# Mutations in a minibinder against a bacterial RES family NAD+ phosphorylase

The target was a bacterial RES family NAD+ phosphorylase, possibly a single domain of the full protein.

Target sequence: MELWRISRFPDLAGLGGLKYAGRWHSSGREIVYFADSLAAAMLEILIHLEIQEDEIPLGYLALQVACPDDMTVDTLSVTADAWQEDLAATRKAGDAWLKDNTTALARVPSAVLQDTTNFLLNPRHPDAARLVLQSRKPLRFDPRLIKRMRQPT

Its site combined helical residues L15, L18 and K19, strand residues L61 and R136, and loops bearing R8 to D11, Y20, G28 to E30, L58, G59, P123 and R124.

The binder was a 93-residue miniprotein that met this site through its second and fourth helices and nearby loops.

Starting binder: QSLKEKYREIKSRNRPSELFDFLVENKGKLEITPEMLVEFIKELLDKFDLSDEEVKEEYIEYLYFYRDKAKEIGIEFSEENFQELKEKVKNAQ

In silico complex, binder last:
């Protein structure tokens, strides 16, 4: 199974989680977010950049990570219909998973793209070492993707 | 078996939050010097690719975060030790 991440950081240490909260975690713990494809990872970062930036800054990398087929992967459940708007609920679920430390990987739904699975990595779990960074390359894309996302409707 | 052996084991995993959780849980039970934490942070920094200047800036911010976390458990870095860590990040290739 392949996992994808777009990041300035060329490693999977997840140190950003120490300082910054995300949808599935409170600040204070190492965590890494993955998408199930490079295209899904690109959509996640384009949505983020449209809110905060006019163009993608230099230094972003596309990280391709291999996960062994026999790796145990948990699934975090959200039951509320409007879970995408409930950061307290999604953070509670992710924080509990990090604390329990029962798996290195967990499946979560994407809040950006329906019927899409994202993944969380807990770097504390011993099985995190079984992930293999297959490539880390400068992110390249057609710049018209940014222009189209900024066009008025 | 011993807290010293557990400390060495946890330190070897290179996970800052795990080390700080252990030190909080065992506050006052181990003699941890500021120099021991400086060595841990140096070893951690050696594992990262710090060649990008914007990555360096982010890792400087993590040094301030580590200093604040150490203070919470009663460990203070000397000004000299903290400048040494900042120079290590700035000079990384």
């Amino acid at each position: 199974m392949e996992l994808w991440r777009i990041s300035r950081f060329p490693d999977l240490a997840g140190l950003g989680g120490l300082k910054y909260a995300g949808r599935w975690h409170s600040s204070g713990r190492e965590i890494v977010y993955f998408a199930d494809s490079l295209a899904a990872a690109m959509l996640e970062i384009l949505i983020h950049l449209e809110i905060q930036e006019d163009e993608i800054p230099l230094g972003y990398l596309a990280l391709q990570v291999a996960c062994p087929d026999d790796m145990t992967v948990d699934t975090l459940s959200v039951t509320a219909d409007a879970w995408q708007e409930d950061l307290a609920a999604t953070r509670k679920a992710g924080d509990a998973w990090l604390k329990d430390n029962t798996t290195a990987l967990a499946r979560v739904p994407s809040a950006v793209l329906q019927d899409t699975t994202n993944f969380l990595l807990n770097p504390r779990h011993p099985d995190a070492a079984r992930l293999v960074l297959q490539s880390r390359k400068p992110l390249r894309f057609d710049p018209r993707l940014i222009k189209r996302m900024r066009q008025p409707t | 078996q011993s807290l010293k052996e557990k400390y060495r084991e946890i330190k070897s995993r290179n996970r800052p939050s795990e080390l700080f959780d252990f030190l909080v849980e065992n506050k006052g039970k181990l003699e941890i010097t500021p120099e021991m934490l400086v060595e841990f942070i140096k070893e951690l920094l050696d594992k990262f690719d710090l060649s990008d200047e914007e990555v360096k800036e982010e890792y400087i911010e993590y040094l301030y975060f580590y200093r604040d976390k150490a203070k919470e458990i009663g460990i203070e870095f000397s000004e000299e030790n903290f400048q040494e860590l900042k120079e290590k990040v700035k000079n990384a290739q």

All structures and binding outcomes here were predicted by a model, and none was measured in an assay. Each mutant was made from and compared with the parent, meaning the best design at that point.

## S17D + V55M

Predicted binding for S17D + V55M was greatly weakened, and the model could not place the mutant reliably. In the parent, S17 on helix 2 hydrogen-bonded to target E30 and R124, while V55 on helix 4 rested against target F9. Aspartate may have been repelled by E30, though the longer methionine could also have interfered.

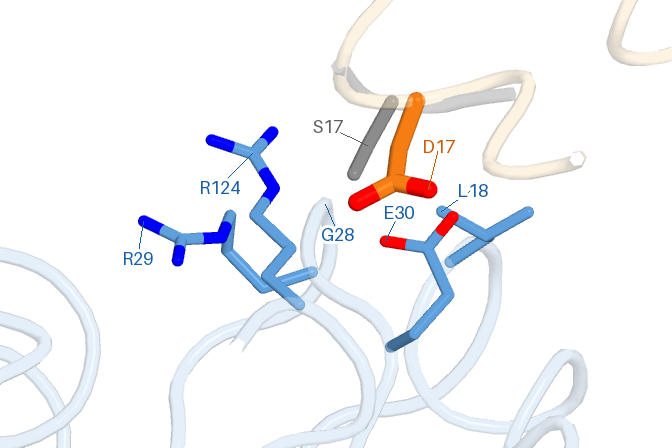
S17D, overlaid on the parent's pose near target E30 and R124, with the old side chain gray, the new one orange and target residues blue. Here and below, any dashes link polar atoms that lie close in one sampled model; the discussion ignores those that don't recur across predictions.

## E18D + D52F

The thing to know about E18D + D52F is that it greatly strengthened the predicted interaction. Loop residue D52 had only grazed target G59, whereas F52 lay against target P10, L61 and R136, plausibly burying more nonpolar surface. On helix 2, D18 turned a packing contact with target R124 into a salt bridge. Either could have contributed, and the pair became the parent.

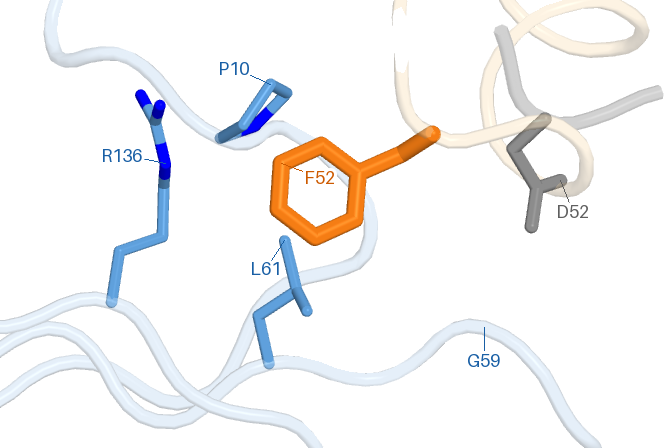
D52F with target P10, G59, L61 and R136.

## R15L + P16L + Y62K

For the complex, R15L + P16L + Y62K was predicted to reduce affinity sharply, leaving no dependable pose. The parent's loop residue R15 had touched target R124, P16 had covered target L15 and L18, and Y62 on helix 4 had contacted target F9, L15 and K19. Lysine probably suited that largely hydrophobic patch poorly, although losing the rigid proline may also have mattered.

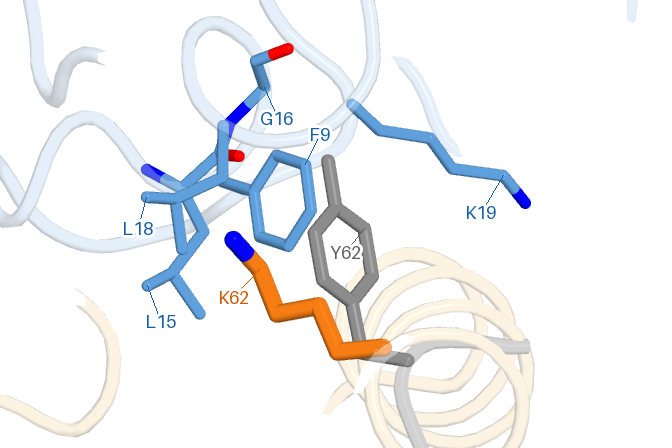
Y62K, overlaid on the parent's pose near target F9, L15 and K19.

## D21M + V55Q + Y62M

The D21M + V55Q + Y62M variant showed much lower predicted binding, with its placement uncertain. It removed the salt bridge from D21 on helix 2 to target R124, replaced the valine beside target R8 with a polar side chain, and gave up Y62's ring and its hydrogen bond to the target L15 backbone. Their separate costs could not be resolved.

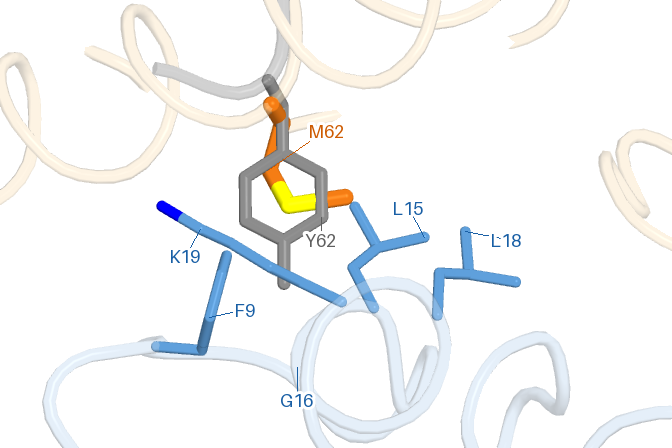
Y62M with target F9, L15, L18 and K19.

## R15H + F65V

Against the parent, R15H + F65V was predicted to be weaker. H15 relieved a like-charge pairing with target R124 and hydrogen-bonded to the target P123 backbone. On helix 4, however, V65 lost the phenylalanine's hold on target L18 and K19, and Y62 lost its backbone hydrogen bond and K19 contact. These losses may have outweighed the gain.

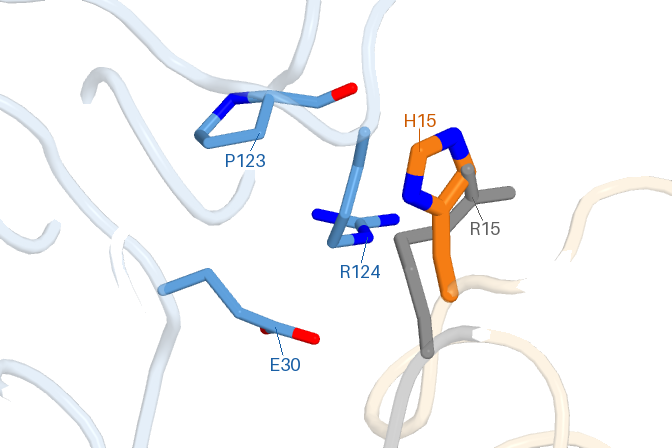
R15H with target E30, P123 and R124.

## E54A + Y62H

The predicted binding call for E54A + Y62H was much weaker. A54 on helix 4 only skimmed target R8 and G59, where the glutamate had leaned on G59. H62 still reached target F9 and L15, but lost the K19 contact and backbone hydrogen bond. A smaller, more polar ring probably covered this patch less well.

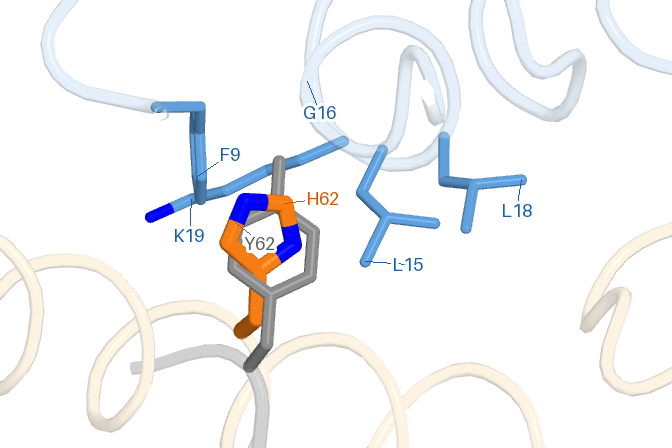
Y62H with target F9, L15 and K19.

## R15H + D18E

R15H + D18E strengthened the predicted interaction and became the parent. H15 stayed against target R124 without arginine's repulsion, the restored E18 exchanged its salt bridge to R124 for packing, and binder S17 gained contact with target R29. Charge relief was a plausible cause, but the earlier loss with R15H + F65V suggested that histidine's partner mutations mattered.

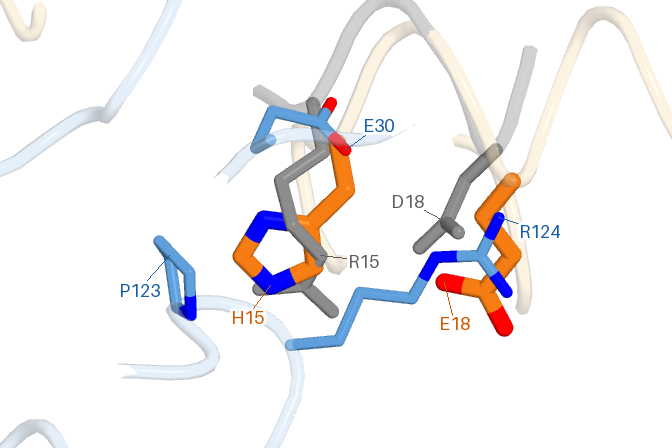
R15H and D18E with target E30, P123 and R124.

## E58D + Y59R + Y62P

E58D + Y59R + Y62P was computed to be strongly affinity-reducing, and the binder adopted a different pose. All three helix 4 positions had touched target F9, with E58 also salt-bridging target R8 and Y59 contacting target L15 and D11. Afterwards D58 and R59 merely brushed target Y20, and P62 sat against target K19 and Y20. Both aromatic rings were gone, and proline may have distorted the helix.

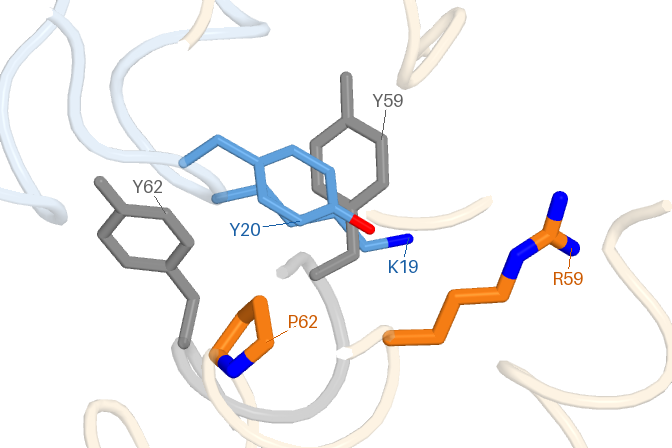
Y62P and Y59R near target K19 and Y20, with the old binder overlaid on the new pose.

## F48D + Y62L + F65V

The F48D + Y62L + F65V variant showed improved predicted binding and became the parent. L62 gave up tyrosine's hydrogen bonds but nestled against target F9, L15 and L18. V65 now reached target L18 and K19, and binder Y66 also met L18, suggesting that the smaller side chains fitted well together. The contacts offered no case for loop residue D48, which lost packing against target D11, A13 and L15 and put a like charge near D11.

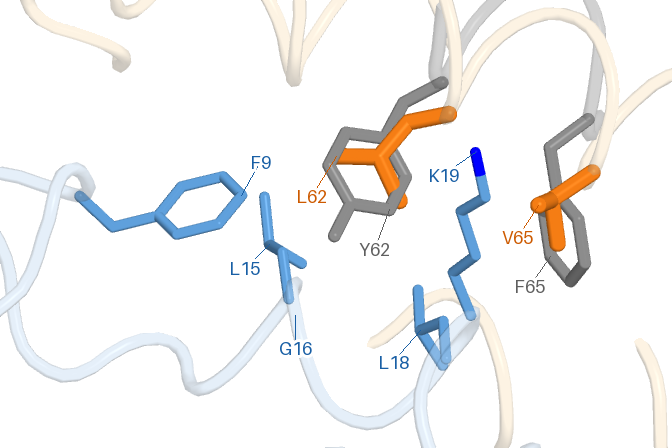
Y62L and F65V with target F9, L15, L18 and K19.

## E18R + D49L

Compared with the parent, E18R + D49L was far weaker in prediction and yielded no credible complex. Arginine replaced an acid beside target R124, inviting repulsion. Leucine removed the salt bridge from loop residue D49 to target R136. Both mutations thus took negative charge away from target arginines.

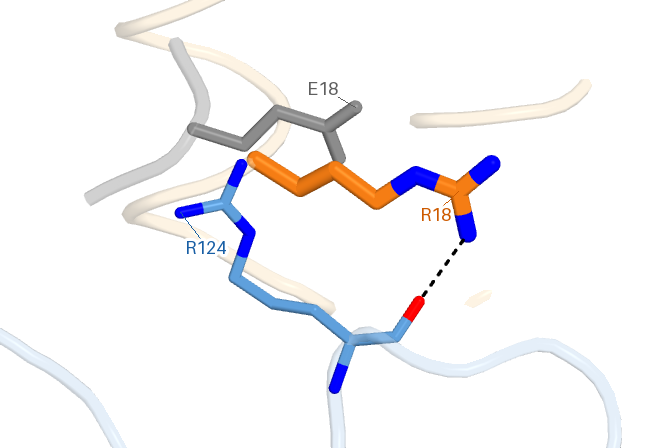
E18R with target R124.

## S17T + E57W + L62A

Predicted binding fell steeply with S17T + E57W + L62A, and the pose was unresolved. Threonine's extra methyl may have crowded the serine's hydrogen bonds to target E30 and R124, while alanine offered little to cover target F9, L15 and L18. E57 on helix 4 had scarcely met target R8, so the effect of tryptophan there was unclear.

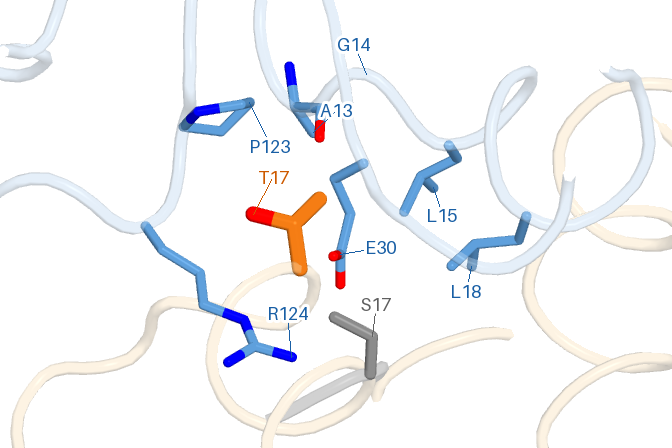
S17T, overlaid on the parent's pose near target E30, P123 and R124.

## D48I + L62N

D48I + L62N greatly weakened the predicted interaction. I48 removed the repulsion from target D11 but made only glancing contact with it and target L15. N62 hardly reached target L15 and K19, and binder V65 lost target L18. Replacing leucine with a polar amide in the hydrophobic patch was the likelier cause.

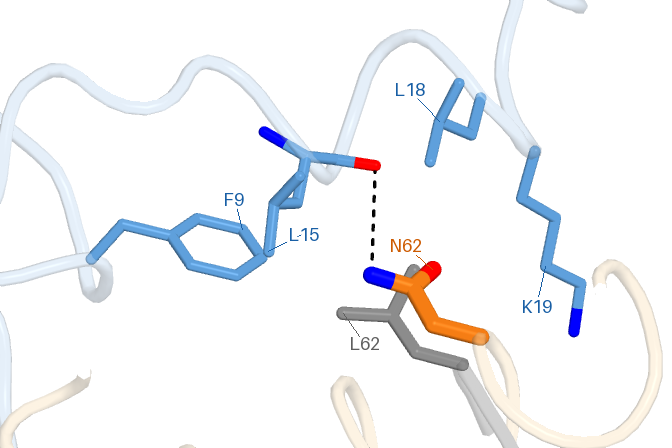
L62N with target F9, L15, L18 and K19.

## S17V + E58S

S17V + E58S was modelled as a large loss of affinity, with no trustworthy binding geometry. Valine lacked the hydroxyl that had served the polar site at target E30 and R124. Serine at 58 was uncharged and probably too short to replace glutamate against target R8 and F9.

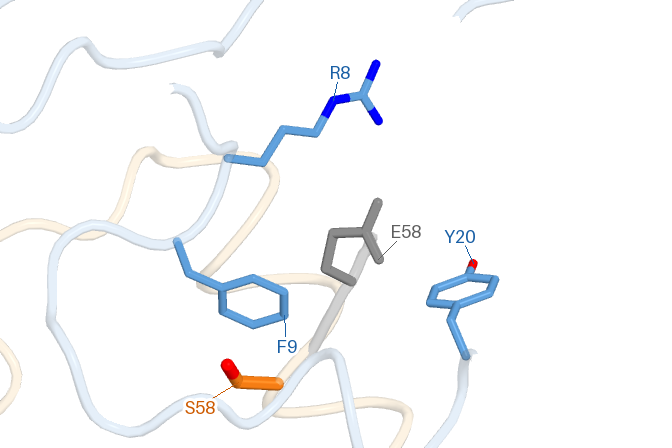
E58S, overlaid on the parent's pose near target R8, F9 and Y20.

## F52V + E58N + Y66I

The F52V + E58N + Y66I variant showed greatly reduced predicted binding. V52 lost contact with target L61, and I66 on helix 4 lost target L18, suggesting that both positions needed the reach of a ring. N58 kept its packing against target R8 and F9, but formed hydrogen bonds to R8 in place of the salt bridge.

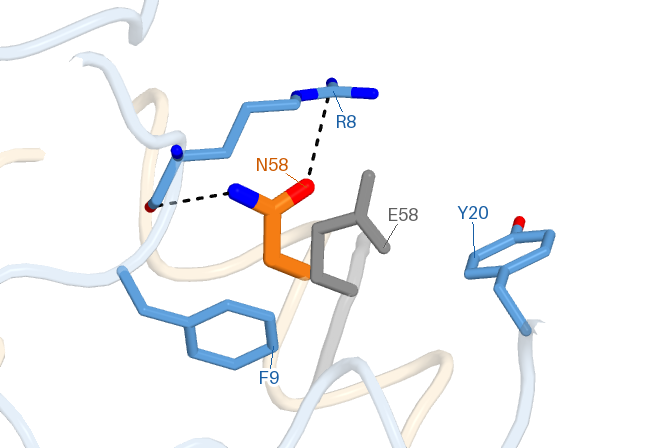
E58N with target R8, F9 and Y20.

## D49E + E57Q + E58Q

Against the parent, D49E + E57Q + E58Q was predicted to be much weaker. E49 preserved the contacts with target P10 and R136, and Q57 lost only a marginal one with target R8. Q58 lay against target F9 and L15 without the R8 salt bridge. That missing charge was the likeliest explanation, although binder S17 also lost a backbone hydrogen bond to target R124, and V65 lost target L18.

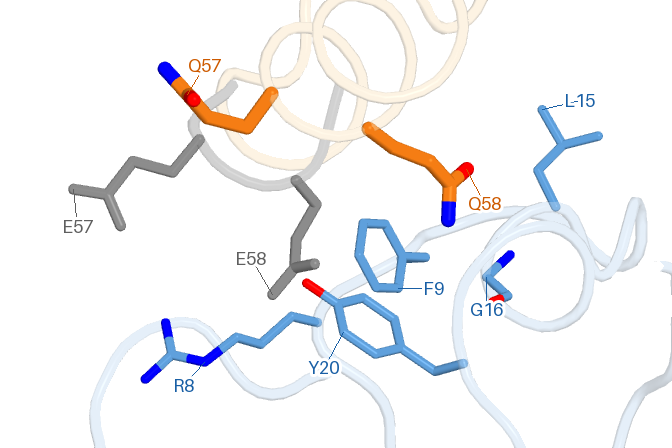
E58Q and E57Q with target R8, F9 and L15.

## V55I + E57L + E61D

Predicted binding for V55I + E57L + E61D was essentially unchanged, so the parent was kept. I55 added target F9 to its R8 contact, while L57 made no lasting contact. D61 on helix 4 kept the salt bridge to target K19 but lost the hydrogen bond to target Y20, which binder E58 took up. Small gains and losses may have cancelled.

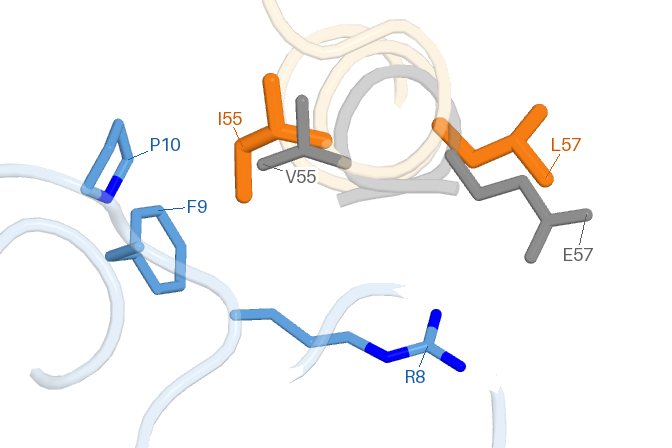
V55I and E57L with target R8, F9 and P10.

## The final design

The best design came from the F48D + Y62L + F65V mutant and differed from the start by R15H + F48D + D52F + Y62L + F65V. It was predicted to bind far better than the start, with a confidently modelled interface.

Final binder: QSLKEKYREIKSRNHPSELFDFLVENKGKLEITPEMLVEFIKELLDKDDLSFEEVKEEYIELLYVYRDKAKEIGIEFSEENFQELKEKVKNAQ

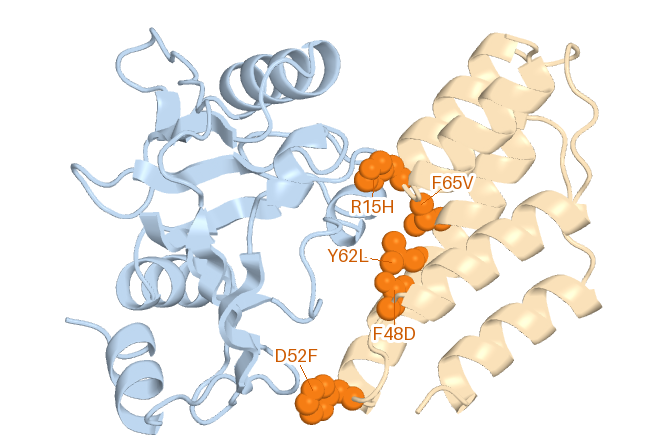
The final complex, with the target pale blue, the binder pale orange and side chains that differ from the start as orange spheres.

## What this target wants

The predictions favored hydrophobic cover for target F9, L15 and L18, supplied by binder P16, Y59, L62, V65 and Y66, with F52 reaching target L61. Leucine or tyrosine served at binder position 62, while mutants with smaller, charged, more polar or more flexible replacements there fared badly.

Around that patch, they favored acids facing the target's basic residues: binder E18 and D21 at R124, D49 at R136, E58 at R8, and E61 or D61 at K19. They also favored serine at binder position 17, hydrogen-bonded to target E30 and R124, and, less clearly, histidine at 15. Isoleucine at 55 and leucine at 57 appeared tolerable.

The changes to avoid were replacing binder S17 or E58, adding positive charge near target R124, trimming the rings at binder 52 and 66, and putting proline in helix 4. Because every mutant combined mutations, these single-position preferences remained inferences.